Q: What is the target, and where is its binding site?

A: It is a DUF2284 domain-containing protein from Eubacteriaceae, possibly just one domain of it. The site includes the aromatic residues Tyr37, Tyr80 and Trp82, a strand from Thr165 to Ile169, and the acidic Glu142 and Asp147.

Q: We start from a 67-residue minibinder and these sequences.

Target: MEAIVDVVQGKISNYNQIDKDSIILSDEVRNLCEKNYCGSYGKNWVCPPAIENLDSIRDTFENYNNFMVLHEVYELNDSYDWEGMVNSAKDFQEKLLSVKKGFGKDFDFKIFGVGACSLCKTCTYPEDKPCRRPEDKIISLEASGIDVMSLMKDNNLQYNNGPNTVTYIGGILY

Binder: NMTIKEMIEIHNKYGLKAQSGSVKLKGGSKKSEVKFFLEILEFSEVMRELYEENRDYADKELAELLQ

In silico complex, binder last:
Amino acid sequence: MEAIVDVVQGKISNYNQIDKDSIILSDEVRNLCEKNYCGSYGKNWVCPPAIENLDSIRDTFENYNNFMVLHEVYELNDSYDWEGMVNSAKDFQEKLLSVKKGFGKDFDFKIFGVGACSLCKTCTYPEDKPCRRPEDKIISLEASGIDVMSLMKDNNLQYNNGPNTVTYIGGILY
Amino acid sequence: NMTIKEMIEIHNKYGLKAQSGSVKLKGGSKKSEVKFFLEILEFSEVMRELYEENRDYADKELAELLQ
């Protein structure tokens, strides 16, 4: 417990341990990715169909006892600040990578993030070539079948943090 | 017919949520709204299809905002 806080503290502003067994992995949530409203389906190594199926992710969750929610709230210039949203998501992904790299090699964990991968200028997935940075990629919570709004609300955490803000949410299984 | 704002709300409800993100709309300038909508159309085939279904109304709004 203290060891994970030592890694997370100073890298992410908001971290909260929750009951791992309260997390629901849902086929409905996973299948929303196939609708492709965000534009990233089938275009990178961290979105469906490249990632493991939901049953495999469920098996992964059974190997861990604990979950920590990570989130950051970013200020936007107004409700339509596209650049602010994109830059904030990239900043959050960089913070999660920093957390991931902060653990010792013998610490057993899985980390979950936001959105599509932004590690490379162009992803190799559409070219049918191996990922260039397989150890650095981070799969999003919602691509993993987790309804993040319900997760936050069920655990008394704020999903929406006021006008002209965007909130990005990730997590750690350990 | 669906307005540009309504199409943005659909993107935020389903597209931003799919990225584990949340935003509360309070408003902004018409210029930033149009710019945001155009970015959505560049990245989302689903939203381009929705725009095409509402093109006559949406194009009128775009023309008025860009003058």

What do the comparisons rest on?

A: All structures and binding verdicts here come from computation, not measurement. Each step mutates the binder and is compared with the incumbent, the best design so far.

Q: What happens with Gln19→Met + Lys24→Asp?

A: Gln19 lies against the target's Cys38 and Gly115, with a backbone hydrogen bond to the latter, while Lys24 touches its Gly162. The calculation is indifferent, so the starting design stays. Met19 keeps the same contacts, and Asp24 adds the target's Ser79 and Pro163. The bond at position 19 presumably survives because it needs no particular side chain.

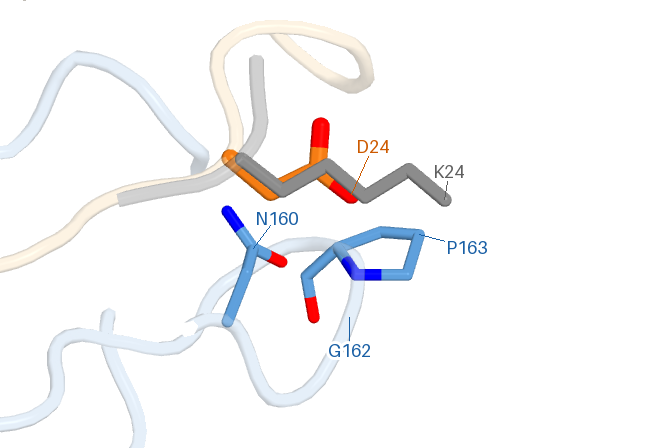
Lys24→Asp near the target's Asn160, Gly162 and Pro163, with the old side chain gray, the new one orange and target residues blue. Here and below, any dashes link polar atoms that lie close in one sampled model; the discussion ignores those that don't recur across predictions.

Q: And Ile8→Val + Gly15→Leu?

A: In the first helix, Ile8 rests on the target's Tyr80, and Gly15 grazes its Tyr37 and Cys38. The pair is strongly disfavored, with no reliable binding arrangement predicted. Leucine may not fit where glycine sat, though neither mutation is tested alone.

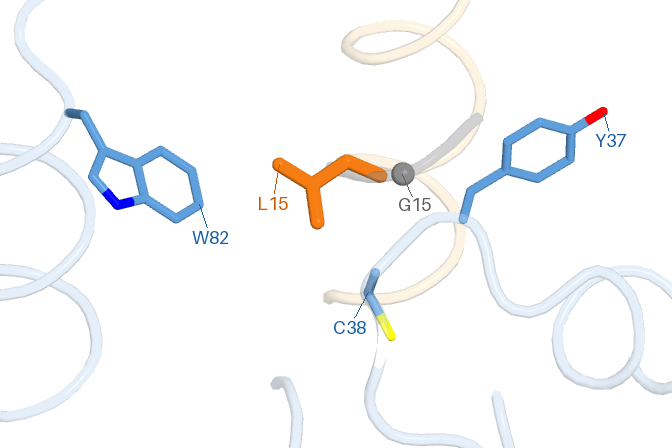
Gly15→Leu beside the target's Tyr37, Cys38 and Trp82.

Q: What does Ser20→Asp do?

A: Ser20, in the binder's loop, touches the target's Val114 and hydrogen-bonds to the backbone of its Glu142 and Ile169. The calculation strongly disfavors this single mutation and cannot place the binder confidently. A larger, negative side chain probably suits neither the close quarters nor the nearby acid.

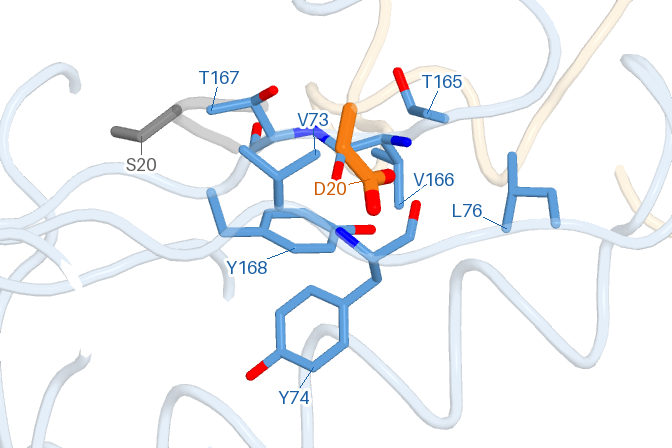
Ser20→Asp overlaid on the earlier design's pose, with target residues including Thr165 through Tyr168.

Q: How about Val23→Phe + Ser32→Thr?

A: Val23 contacts the target's Met85 from the loop, and Ser32 hydrogen-bonds to its Asp78 from the second helix. This variant is heavily disfavored, and its placement becomes uncertain. Threonine retains a hydroxyl, so the bulky ring is the likelier, though unproven, cause.

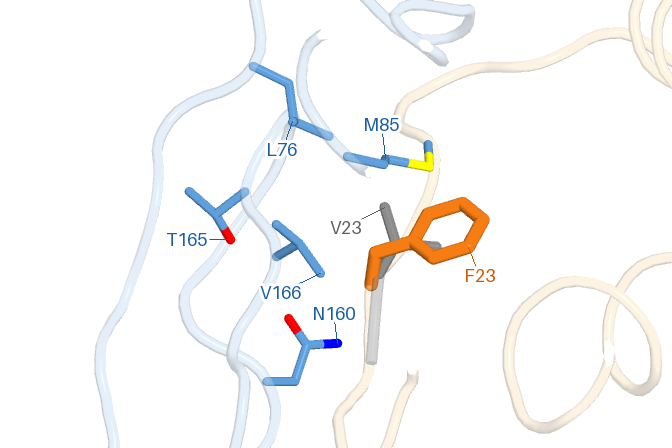
Val23→Phe among the target's Leu76, Met85, Asn160 and Val166.

Q: What comes of Leu16→Met + Phe36→Ile?

A: Leu16 only brushes the target's Val166 and Tyr168, whereas Phe36 nestles among its Tyr80, Trp82 and Met85. The result is strongly disfavored, without a dependable model of the complex. Branched isoleucine may be unable to replace a flat ring in that cluster.

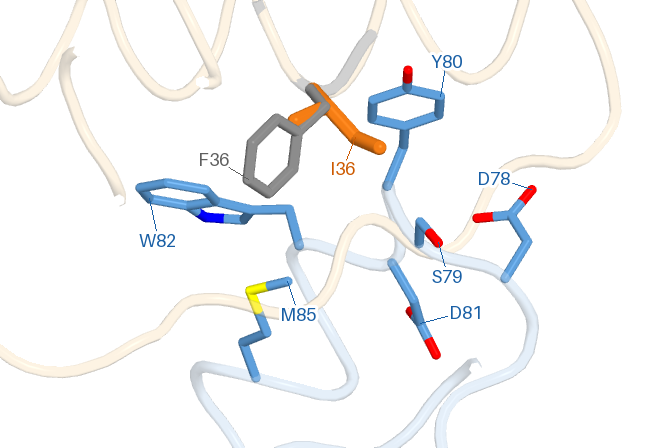
Phe36→Ile overlaid on the earlier design's pose, near the target's Tyr80, Trp82 and Met85.

Q: And Lys17→Ser + Ile40→Trp + Phe43→Trp?

A: Lys17 touches the target's Glu142 and forms a salt bridge with its Asp147. Phe43 leans on the target's Trp82, which Ile40 just reaches. The calculation disfavors the trio by a wide margin and finds no convincing fit. Crowding around Trp82, the lost charge, or both could be responsible.

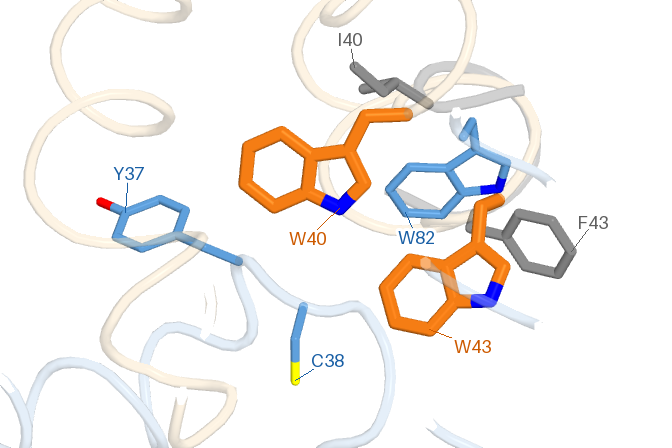
Phe43→Trp + Ile40→Trp near the target's Tyr37, Cys38 and Trp82.

Q: What about Leu25→Phe + Phe36→Ile?

A: Leu25 sits against the target's Ser79, and Phe36 in the cluster around its Tyr80. This too is strongly disfavored, with no trustworthy placement. Ile36 recurring with a different partner suggests that the ring matters, without proving it.

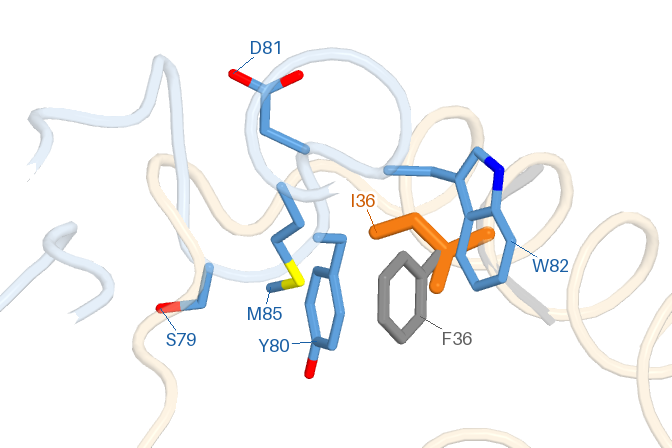
Phe36→Ile overlaid on the earlier design's pose, beside target residues Ser79 through Trp82 and Met85.

Q: How does Ile8→Thr + Lys17→Arg fare?

A: Ile8 contacts the target's Tyr80, and Lys17 its Glu142 and Asp147. The pair is neither favored nor disfavored, leaving the starting design in place. Thr8 hardly reaches Tyr80 and Arg17 has no stable partner, so neither original contact seems essential. That points toward Leu15 as the earlier problem, rather than Val8.

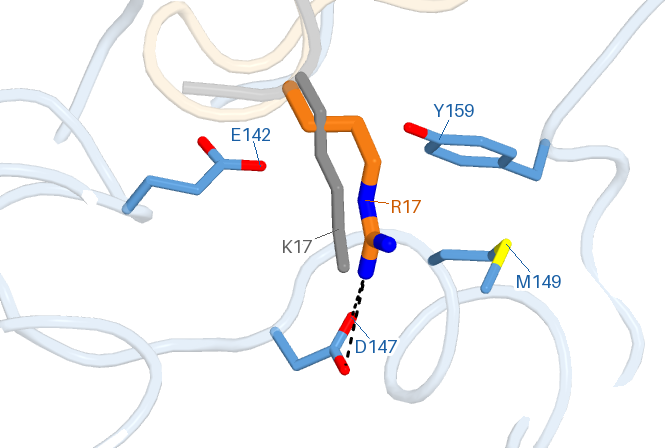
Lys17→Arg near the target's Glu142, Asp147, Met149 and Tyr159.

Q: What happens with Val23→Ala + Phe43→Lys + Glu45→Pro?

A: Val23 touches the target's Met85 and Phe43 its Trp82, while Glu45 has no consistent contact. The calculation strongly favors this set, which becomes the incumbent. Ala23 now meets the target's Val166, Lys43 lies along its Cys38 and Trp82, and Pro45 skims its Asn36 and Gly39.

Small or slender side chains may fit better at 23 and 43, consistent with the earlier Phe23 and Trp43 variants. Proline may also steady the start of the third helix, but the credit cannot be divided.

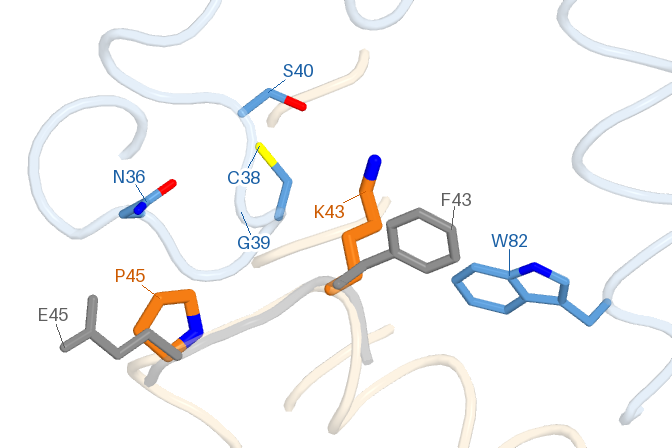
Phe43→Lys + Glu45→Pro near the target's Asn36, Cys38, Gly39 and Trp82.

Q: And Glu39→Arg + Ser44→Leu?

A: Glu39 rests on the target's Trp82, and Ser44 hydrogen-bonds to the backbone of its Tyr37. The pair is disfavored and dropped. Arg39 gains a salt bridge to the target's Glu83, but the binder's Lys35 loses its own, and Leu44 makes only glancing contact. Exchanging one bridge for another probably cannot offset the lost hydrogen bond.

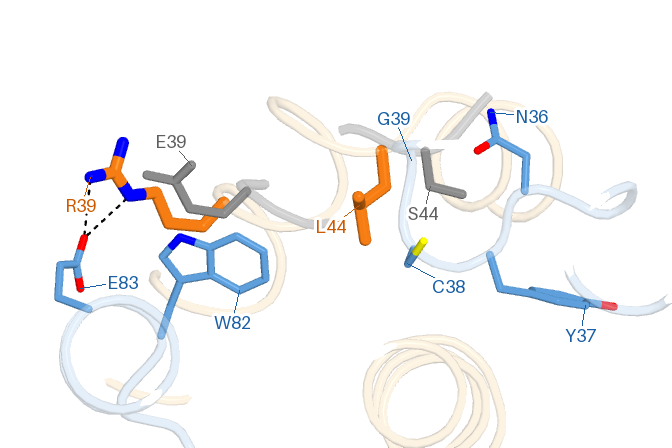
Ser44→Leu + Glu39→Arg near the target's Tyr37, Cys38, Trp82 and Glu83.

Q: What does Glu33→Met do?

A: Glu33, in the second helix, lies against the target's Tyr80. This mutation is favored by the calculation and joins the incumbent. Met33 touches the same ring, so the gain likely comes from covering it with a nonpolar side chain instead of a charged one.

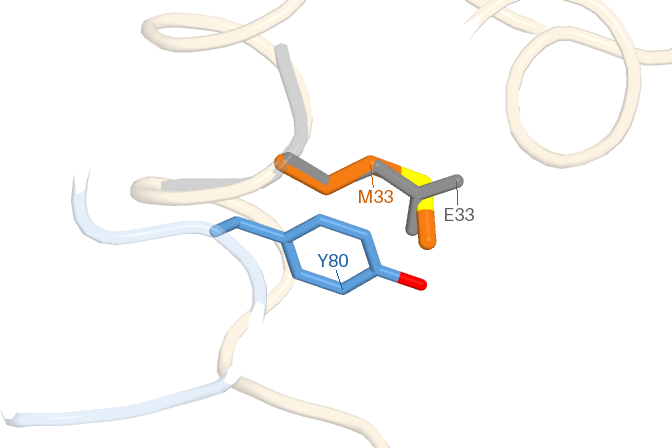
Glu33→Met beside the target's Tyr80.

Q: How about Lys17→Arg + Gln19→Met + Glu39→Ala?

A: Lys17 now bridges the target's Glu142 and Asp147, Gln19 meets its Cys38 and Gly115, and Glu39 its Trp82. The calculation shows no real preference, and the incumbent stands. Those contacts all persist, with Arg17 also reaching the target's Leu32, so these positions appear tolerant.

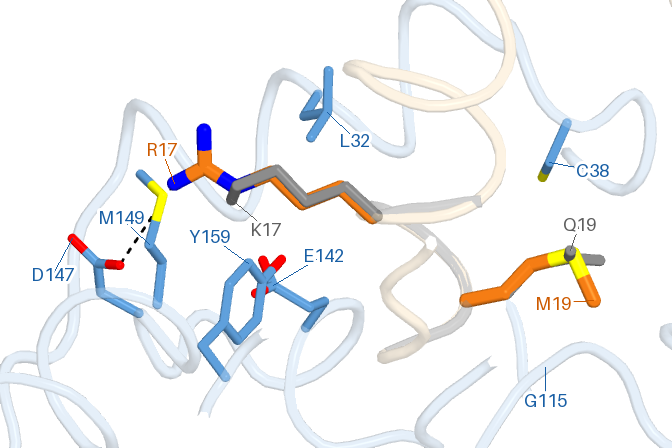
Lys17→Arg + Gln19→Met with target residues including Leu32, Cys38, Gly115, Glu142 and Asp147.

Q: And Gln19→Met + Glu39→Ala by themselves?

A: Gln19 and Glu39 start from the same contacts with the target's Cys38, Gly115 and Trp82. The outcome is again neutral, and neither is kept. Both replacements preserve those contacts, and comparison with the previous step suggests that lysine and arginine serve about equally at 17.

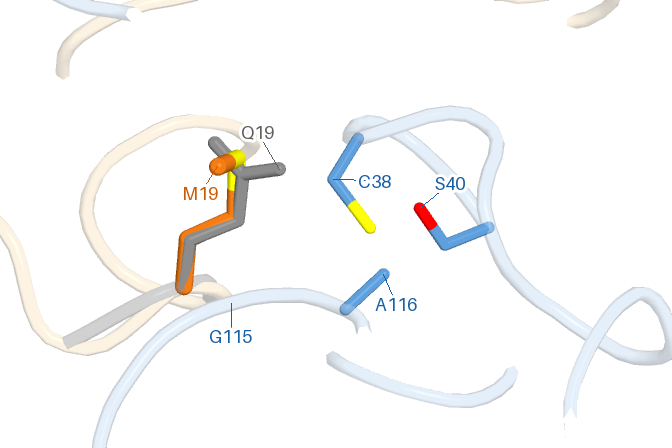
Gln19→Met near the target's Cys38, Ser40, Gly115 and Ala116.

Q: What comes of His11→Tyr + Val46→Pro?

A: His11 lightly touches the target's Tyr37 and Trp82, while Val46 sits on its Asn36 and Tyr37. The calculation favors the pair, and both are carried forward. Tyr11 settles against Trp82, Pro46 retains valine's contacts, and the binder's Met47 reaches Tyr37. Fuller aromatic packing or a stiffer helix start could explain the gain.

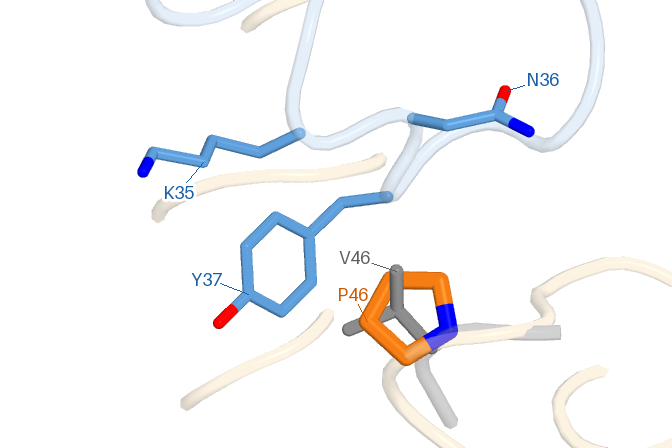
Val46→Pro beside the target's Lys35, Asn36 and Tyr37.

Q: How does Ile10→Thr + Met33→Leu fare?

A: Ile10 by now only grazes the target's Tyr37, and Met33 covers its Tyr80. This pair is favored and becomes the incumbent. Thr10 and Leu33 keep much the same contacts, so these hardly explain the gain. Elsewhere, the binder's Leu16 engages the target's Met85, Val166 and Tyr168, while its Leu25 leaves Met85.

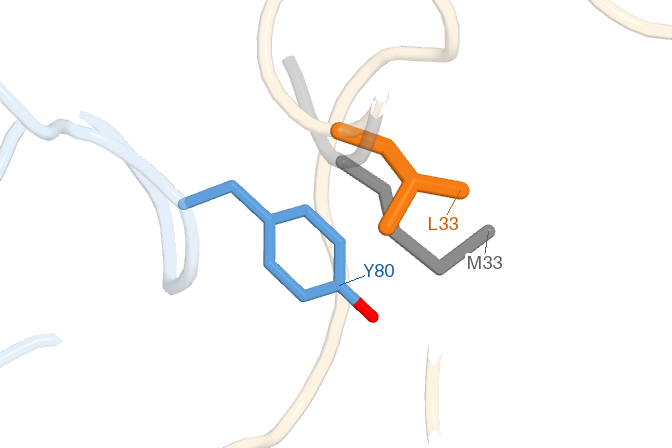
Met33→Leu beside the target's Tyr80.

Q: Which design is best overall?

A: That incumbent, which has a confidently predicted interface and is strongly favored over the start. It carries Ile10→Thr + His11→Tyr + Val23→Ala + Glu33→Leu + Phe43→Lys + Glu45→Pro + Val46→Pro.

Its sequence is: NMTIKEMIETYNKYGLKAQSGSAKLKGGSKKSLVKFFLEILEKSPPMRELYEENRDYADKELAELLQ

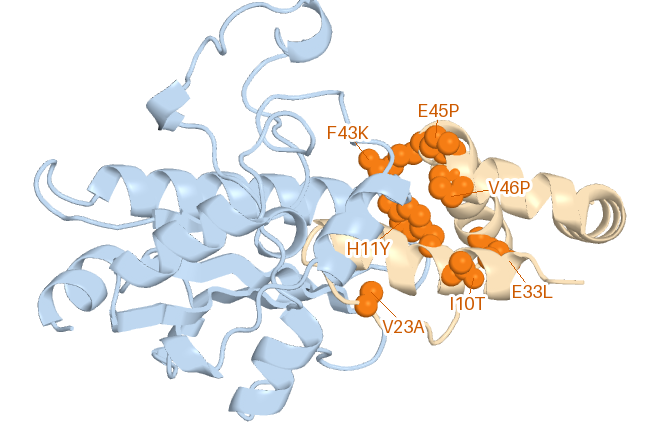
The whole final complex, with the target pale blue, the binder pale orange and side chains that differ from the start as orange spheres.

Q: What does this target want from a binder?

A: The predictions favor a loop with small side chains at 20, 22 and 23, where the binder's Ser20 and Ser22 pair backbone to backbone with the target's Ile169 and Thr167. Around the target's Tyr80, Trp82 and Met85, they favor nonpolar leucine or methionine at 33 and, on evidence from combined mutations, Phe36, Tyr11 and a slender Lys43. Near its Tyr37, the best model has a hydrogen-bonding Ser44 followed by prolines at 45 and 46. Binder positions 17, 19 and 39 allow some variation.

The clearest thing to avoid is aspartate at 20. Added bulk at 15, 23, 40 or 43, isoleucine at 36 and leucine at 44 are also suspect, though each appears only alongside other mutations.